Q: What chemical problem does this site on phosphoheptose isomerase pose for an antibody Fv?

A: It offers little greasy surface. Acidic and basic side chains lie beside a glycine-rich loop with exposed backbone, so a binder must pack closely while satisfying polar groups that water would otherwise serve. All structures here are computed, and each change in binding is a model's estimate of interface quality, not a measurement.

Q: The target sequence is: MKDLVRRQLALSIATMQAVHDSDEIHDTMVEIGRLTADAMRNGKKLLVAGNGGSAADAQHLVAEFVVRLTVNRPALRAIALTTDTSILTATGNDFGYDAVFSRQIEALGQEGDVFLGISTSGNSPNILLGMAEARRLGLTTIGFTGNGGGKMREACDYNVIIPSTTTMNIQESHLALEHIFCMIVERFTFGMDFDKAPQIVSE

The starting Fv is: VH: EVQLVQSGAEVKKPGASVKVSCKASGYTYTNNYYHWVRQAPGQGLEWMGRININIGSTNYAQKFQGRVTMTRDTSISTAYMELSRLRSDDTAVYYCARRFLRYWGQGTLVTVSS VL: QSVLTQPPSVSEAPRQRVTISCSGSSSNIGEFEIHWYQQLPGKAPKLLIYYDDERPAGVSDRFSGSKSGTSASLAISGLQSEDEADYYCAAENVQTLSIVFGGGTKLTVL

The predicted pose of the binder on its target:
Amino acid sequence: MKDLVRRQLALSIATMQAVHDSDEIHDTMVEIGRLTADAMRNGKKLLVAGNGGSAADAQHLVAEFVVRLTVNRPALRAIALTTDTSILTATGNDFGYDAVFSRQIEALGQEGDVFLGISTSGNSPNILLGMAEARRLGLTTIGFTGNGGGKMREACDYNVIIPSTTTMNIQESHLALEHIFCMIVERFTFGMDFDKAPQIVSE
Amino acid sequence: EVQLVQSGAEVKKPGASVKVSCKASGYTYTNNYYHWVRQAPGQGLEWMGRININIGSTNYAQKFQGRVTMTRDTSISTAYMELSRLRSDDTAVYYCARRFLRYWGQGTLVTVSS
Amino acid sequence: QSVLTQPPSVSEAPRQRVTISCSGSSSNIGEFEIHWYQQLPGKAPKLLIYYDDERPAGVSDRFSGSKSGTSASLAISGLQSEDEADYYCAAENVQTLSIVFGGGTKLTVL
């Protein structure tokens, strides 16, 4: 069983190394961070959705925006669409589970908002319908994917595509990049020093 | 509906360069990849590379690395492919395509002759 | 470099079904998304199938795609004379988004 642990860690390291080596991912991360910060400065918000482990990732990312990552700063406007069980069950029952995110985007989305959808395959129907609704309403669409991006390559304005076909390794890289995304957004939003390590201000 | 309109046919001498343009109309998205594919007379399709139009990053087929440059001008919805140091076996129809090669331009014939 | 092998030609009678194969050199076709294109004489290619088995809007359900093991297939049912064309498979690398085309298959409807 130790060999299984080492082999799985080696696959995680290889995926993260490929992400580290991708200038396209880095350039995309900076650009989506800048546009999201511009949205925050204009009173707009971030909507985040995903399924399964990516639903938990959506909640995790939003908590970093609303509360803080590692540095005290004002709250950033973000909502996870994965958490209201009344909305999820009623939508699933009445309209089908494909509509659970698009219905919330219809209700909450405003022109200039940002929708970030997380789908390791890039083909999750409820994320794709969310992307279509977000575009109809004038939101910027961002996809966090793997597997070459799937249909989300067309559906999203920006795509962060993890160069892997293994769901677990894709999700590990997504979470790392979600922390980095929050770091970039808060720095652009509040004009923070990019050369310093994040610090907790104690008073 | 998306239409891709390419620049007109060109005749070039060996050693020259050619720059083919591809203008999109009916286009409301900036998140698509543009691909360039060529086809020599009587031959099959050959992928040359692609550009991410939103950020300008490129990926070229190894055969064309060092000779091809792909660029874009988002203000006029136009992608460009430039091929340098032309030789007679570069004679082909050059296509632009986007959205998983779903939408294709009409093709641009480039003839390289001495 | 990957090589995609297609038969150079296939033929079948009208209203029948034909299958065009696409195979990679032994490994890695399972790590690729397979797309299929129709090219009529003098025309640009037209996408028929993407993501192994999906049809874009406007493509007849007479066309279907599949992938298994080291090969992929395009099937055309209810053959019509206007189906005479060259057919290309393409493999898209899901990690690099680079593409390789097969050599093409000429379909003749007898």
């Amino acid at each position: 069983m130790k060999d299984l642990v080492r082999r799985q860690l080696a696959l995680s390291i290889a995926t993260m190394q490929a992400v580290h080596d991708s200038d396209e991912i880095h350039d995309t991360m900076v650009e989506i961070g800048r546009l999201t910060a511009d949205a925050m400065r204009n009173g707009k918000k971030l909507l985040v959705a995903g399924n399964g482990g990516s639903a938990a990732d959506a909640q995790h990312l939003v908590a970093e925006f609303v509360v803080r990552l590692t540095v005290n700063r004002p709250a950033l406007r973000a909502i996870a669409l994965t958490t209201d069980t009344s909305i999820l069950t009623a939508t699933g029952n009445d309209f089908g589970y494909d509509a659970v995110f698009s219905r919330q985007i219809e209700a909450l989305g405003q022109e200039g908002d940002v929708f970030l959808g997380i789908s390791t395959s890039g083909n999750s129907p409820n994320i794709l319908l969310g992307m279509a609704e977000a575009r109809r309403l004038g939101l910027t669409t961002i996809g966090f994917t793997g597997n070459g991006g799937g249909k989300m390559r067309e559906a999203c304005d920006y795509n962060v595509i993890i160069p892997s076909t293994t769901t677990m390794n894709i999700q590990e890289s997504h979470l790392a990049l979600e922390h980095i995304f929050c770091m970039i957004v808060e720095r652009f939003t509040f004009g923070m020093d990019f050369d310093k390590a994040p610090q907790i201000v104690s008073e | 509906e998306v239409q891709l309109v390419q620049s007109g046919a060109e005749v070039k001498k060996p050693g020259a360069s050619v720059k083919v343009s591809c203008k999109a109309s009916g286009y409301t998205y900036t998140n698509n990849y543009y691909h360039w594919v060529r086809q020599a007379p009587g031959q099959g399709l050959e992928w040359m590379g692609r550009i991410n139009i939103n950020i300008g990053s490129t990926n070229y087929a190894q055969k064309f690395q060092g000779r091809v440059t792909m660029t874009r001008d988002t203000s006029i919805s136009t992608a460009y492919m430039e091929l340098s140091r032309l030789r007679s076996d570069d004679t082909a129809v050059y296509y632009c395509a986007r959205r998983f090669l779903r939408y294709w331009g009409q093709g641009t014939l480039v003839t390289v002759s001495s | 470099q990957s090589v995609l092998t297609q038969p150079p030609s296939v033929s079948e009678a009208p209203r029948q079904r034909v299958t065009i194969s696409c195979s990679g050199s032994s490994s890695n076709i399972g790590e690729f998304e397979i797309h299929w294109y129709q090219q009529l004489p003098g025309k640009a290619p037209k996408l028929l199938i993407y993501y192994d088995d999906e049809r874009p809007a406007g493509v007849s359900d007479r066309f279907s795609g599949s992938k298994s093991g080291t090969s992929a297939s395009l099937a055309i049912s209810g053959l019509q004379s206007e189906d005479e064309a060259d057919y290309y498979c393409a493999a898209e690398n899901v990690q690099t988004l680079s593409i390789v085309f097969g050599g093409g298959t000429k379909l003749t409807v007898l």

How do they meet?

A: Numbering runs sequentially along each chain; H: and L: mark the antibody's heavy and light chains, and target residues have no prefix. H:Y33, H:R50 and H:N52 engage E24. H:R99 pairs with E154, L:E54 with K151, and L:E92 with R153, while CDR-L3 lies along N147, G148 and P163. Each round alters the template, the best design so far.

Q: What does L:L97I do in CDR-L3?

A: The predicted effect is negative, so the template stays. Leucine packs against G148 and R153, whereas the isoleucine variant cannot be placed reliably. The two are equal in size, which suggests that branching nearer the backbone fits this spot less well.

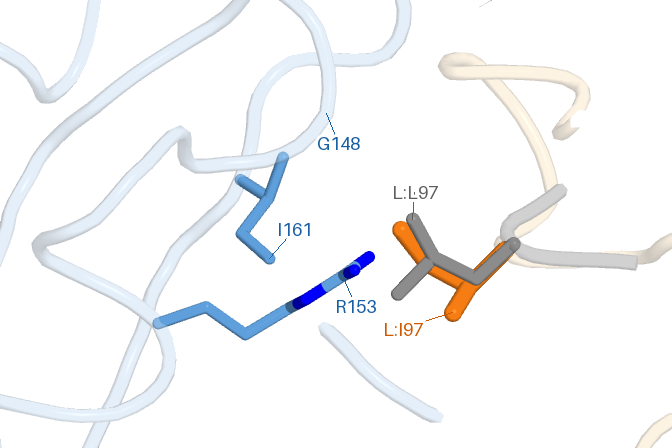
L:L97I beside G148, R153 and I161, with the old side chain gray, the new one orange and target residues blue. Here and below, any dashes link polar atoms that lie close in one sampled model; the text counts only contacts that most of the models share.

Q: And L:E92Y/L:L97Y, in the same loop?

A: The modelled interface deteriorates sharply, and the pair is dropped. The swaps remove the carboxylate that pairs with R153 and the leucine that rests against it. Lost charge or crowding by two rings could be responsible, but no dependable pose emerges to tell them apart.

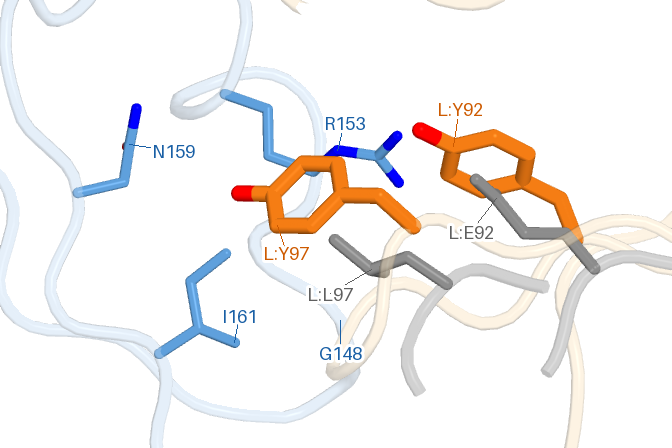
L:E92Y/L:L97Y laid onto the earlier pose, with G148, R153, N159 and I161.

Q: How does L:L97N fare?

A: It is a much poorer predicted binder, with an uncertain placement, so leucine stays. Asparagine has a similar outline but is polar. Presumably an amide is a poor substitute for hydrocarbon against G148 and R153.

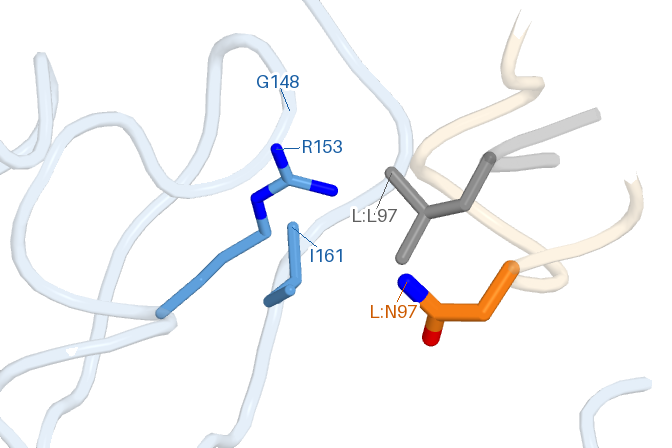
L:L97N with G148, R153 and I161.

Q: What about L:V94K, also in CDR-L3?

A: The modelled interface improves, and this becomes the template. Lysine keeps valine's packing on N147 and its backbone-to-backbone hydrogen bond with G148, and also reaches T165. No salt bridge appears, so length may matter more than charge.

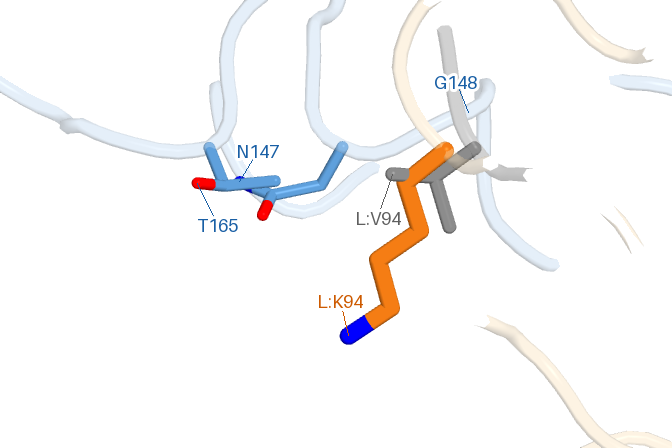
L:V94K with N147, G148 and T165.

Q: What comes of H:Y33G/L:E33Q/L:E54R?

A: It is predicted to be strongly deleterious and is discarded. In the template, H:Y33 in CDR-H1 hydrogen-bonds to E24 and packs on both E24 and R153; glycine has no side chain to do so. L:E54R in CDR-L2 turns the partner of K151 into a like charge, while L:E33 in CDR-L1 only grazes N147. The first two look costlier, but the pose is unresolved and no swap is isolated.

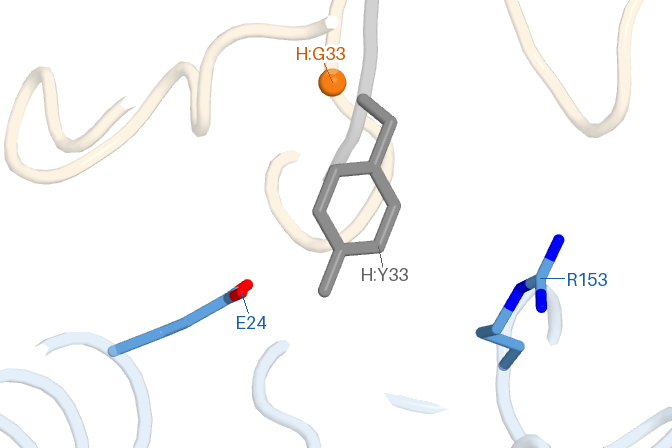
H:Y33G laid onto the earlier pose, with E24 and R153.

Q: How about H:N54E/H:R99T/L:L97Y?

A: The predicted effect is strongly negative, and none is kept. H:N54 in CDR-H2 bonds to the D157 backbone and packs on Y158, so glutamate brings acid near acid. Threonine in CDR-H3 cannot form the salt bridge H:R99 makes with E154, and tyrosine may crowd G148. Without a trustworthy pose, each explanation is conjecture.

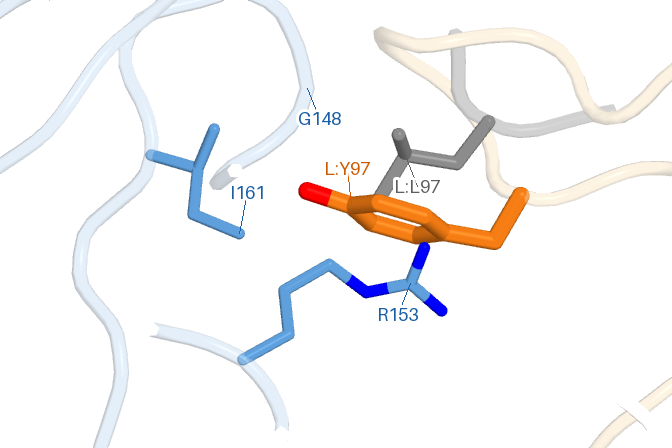
L:L97Y with G148, R153 and I161.

Q: What does H:N31G do in CDR-H1?

A: It gives a better predicted binder and is carried forward. This asparagine hydrogen-bonds to R135 and the C156 backbone in the starting model, but in the current template it only brushes R153 and E154, as does glycine. The contacts do not explain the gain; extra backbone freedom might.

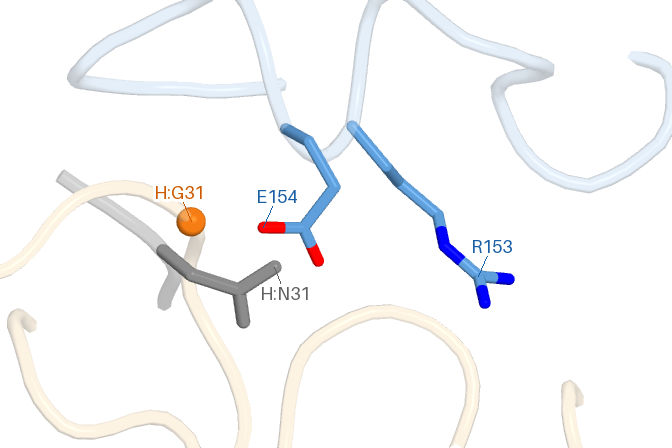
H:N31G with R153 and E154.

Q: And H:Y29P/H:N32Q/H:I55V, across CDR-H1 and CDR-H2?

A: The trio is predicted to be beneficial and joins the template. H:N32 bonds to N159 and the D157 backbone; the longer glutamine concentrates on N159, packing against it and bonding to both side chain and backbone. H:V55 keeps isoleucine's contact with D27 but loses T28, and H:N52 gains packing on E24. Neither residue at H:29 holds a steady contact. The credit belongs to the group.

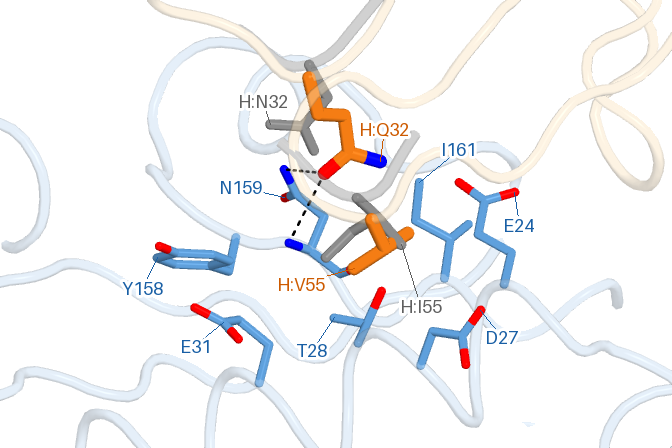
H:N32Q and H:I55V with E24, D27, T28, E31, Y158, N159 and I161.

Q: What follows from H:N54S/H:V55S/L:L97V?

A: The modelled interface deteriorates badly, so the template stands. H:S54 gives up the D157 backbone bond and Y158 packing, merely skimming R135 and D157. H:S55 loses D27, L:V97 loses G148 and R153, and the antibody adopts a different pose. Shortening three contact residues together probably leaves too little to hold it in place.

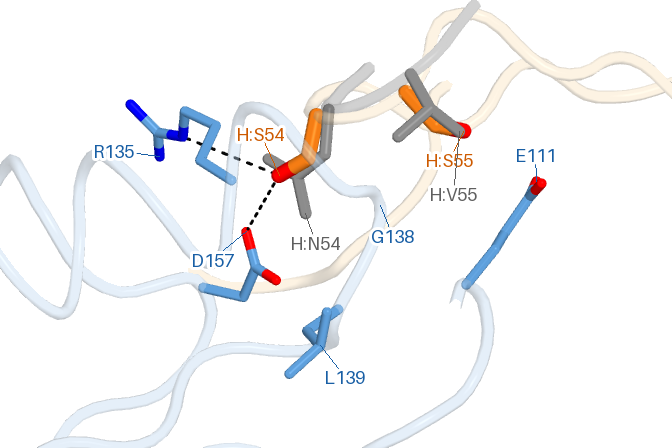
H:N54S and H:V55S, with the old binder laid onto the new pose, near E111, R135, G138, L139 and D157.

Q: What about L:E33V/L:Q95I, in CDR-L1 and CDR-L3?

A: The predicted effect is positive, and both are adopted. Isoleucine packs on P163 and S164 just as glutamine does, and its hydrocarbon may suit the proline ring better. L:33 has no lasting contact before or after, though its swap may still contribute. The gain comes despite losing the H:R99 salt bridge to E154 and a bond from L:Y51 to the K151 backbone.

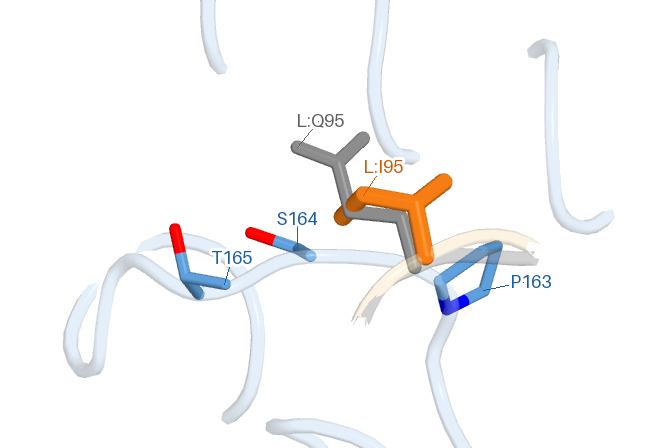
L:Q95I with P163, S164 and T165.

Q: How does H:R50L/H:R99P/L:I95S fare?

A: This is a poorer predicted binder and is set aside. Serine loses the packing on P163 and S164, a plausible but unisolated cause. H:L50 in CDR-H2 drops what is by now a faint contact with E24, and H:P99 still packs on E154. H:R102 gains a salt bridge with E154 and L:L97 touches R153, evidently without making up the difference.

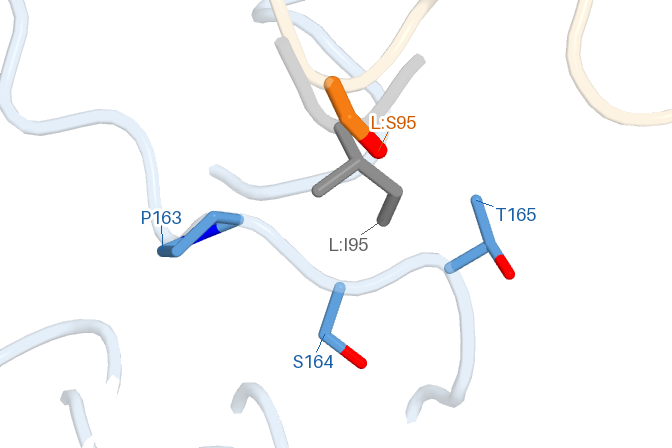
L:I95S with P163, S164 and T165.

Q: What does H:N54R do?

A: It is predicted to be neutral, so asparagine stays. Arginine preserves the D157 backbone bond and Y158 packing, and adds packing and a salt bridge with D157, while H:F100 loses K151. The cost of ordering and desolvating a long charged side chain may cancel the new attraction.

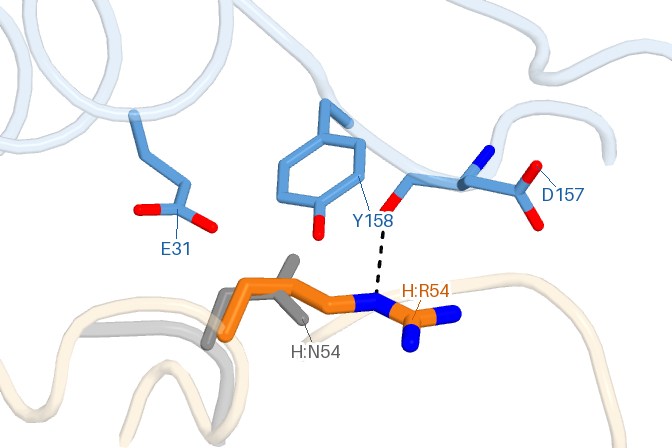
H:N54R with E31, D157 and Y158.

Q: And H:N54R/H:R99K?

A: The modelled interface is about as good as the template's, which is retained. H:R54 makes the same contacts as in the previous round. H:K99 packs on E154 like arginine and adds a bond to its backbone, so either long basic residue seems acceptable.

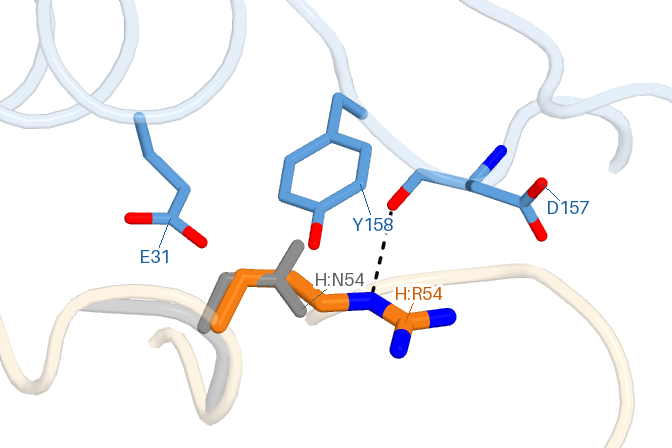
H:N54R, from the double swap, with E31, D157 and Y158.

Q: What about L:E54D?

A: The predicted effect is negligible, and glutamate remains. Aspartate keeps the salt bridge with K151 and also packs against it. The flexible lysine can probably accommodate either length of acid.

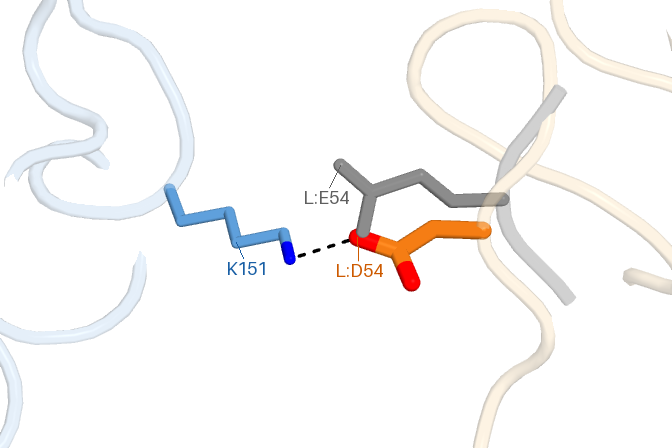
L:E54D with K151.

Q: How does H:Q32L turn out?

A: It is an equivalent predicted binder and is not taken up. Leucine abandons the hydrogen bonds to N159 and packs on R153. H:T30 gains contact with C156 and D157, while H:Y33 loses R153 and H:F100 loses K151. New packing apparently offsets the losses, so the N159 bonds look replaceable.

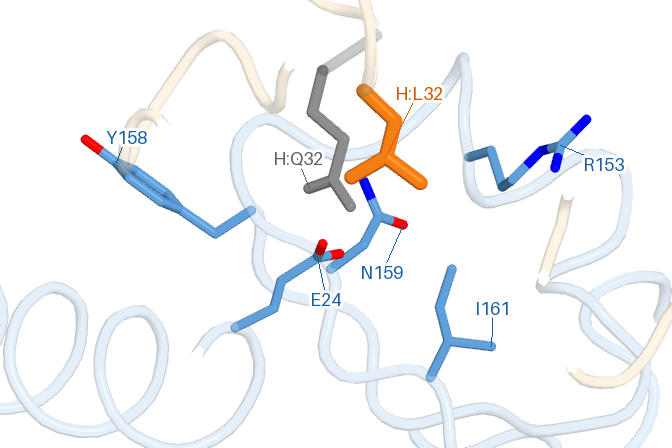
H:Q32L with E24, R153, Y158, N159 and I161.

Q: What does H:V55K do?

A: The modelled interface deteriorates greatly, and valine stays. Lysine leaves D27 to pack on T28 and form a salt bridge with E31. L:L97 gains R153, but H:Q32 loses its N159 bonds and H:Y33 its packing on E24. Reaching the new partner may unseat the neighbouring loop.

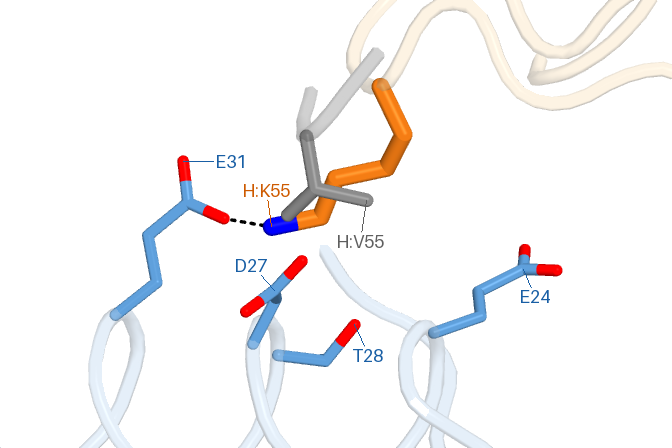
H:V55K with E24, D27, T28 and E31.

Q: Which design is best overall?

A: The template from round ten, a far better predicted binder than the start, with a confidently modelled interface. It carries H:Y29P/H:N31G/H:N32Q/H:I55V and L:E33V/L:V94K/L:Q95I.

Its sequence is: VH: EVQLVQSGAEVKKPGASVKVSCKASGYTPTGQYYHWVRQAPGQGLEWMGRININVGSTNYAQKFQGRVTMTRDTSISTAYMELSRLRSDDTAVYYCARRFLRYWGQGTLVTVSS VL: QSVLTQPPSVSEAPRQRVTISCSGSSSNIGEFVIHWYQQLPGKAPKLLIYYDDERPAGVSDRFSGSKSGTSASLAISGLQSEDEADYYCAAENKITLSIVFGGGTKLTVL

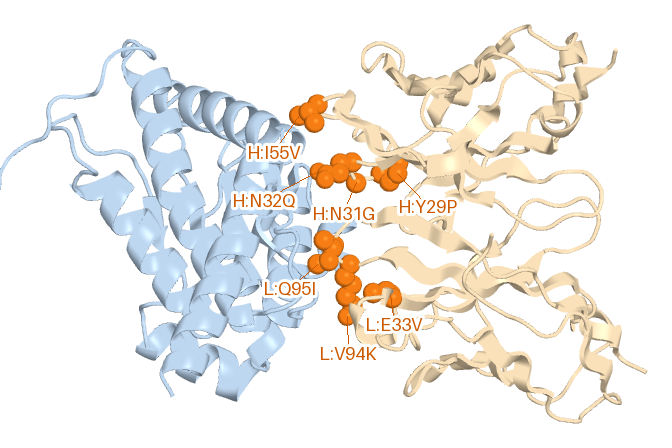
The final complex, with the target pale blue, the binder pale orange and side chains that differ from the start as orange spheres.

Q: What does this target want from a binder?

A: The predictions favor close packing around a few polar anchors. H:Y33, H:N52 and H:S57 hydrogen-bond to E24, H:F100 covers K151, R153 and E154, and L:Y51 bonds to the G150 backbone. L:E92 pairs with R153, and either acid at L:54 serves K151. Several of these are never varied alone, so their importance is inferred from contacts.

Along CDR-L3, the models prefer a long side chain at L:94, leucine at L:97 and, less certainly, isoleucine at L:95. In the heavy chain they favor glycine at H:31 and a compact nonpolar residue at H:55. They accept glutamine or leucine at H:32, and asparagine or arginine at H:54 to bond with the D157 backbone.

They argue against replacing L:L97, putting lysine at H:55, or stripping several contact side chains at once. An extra salt bridge is no guarantee of better predicted binding, especially when existing contacts are lost along the way.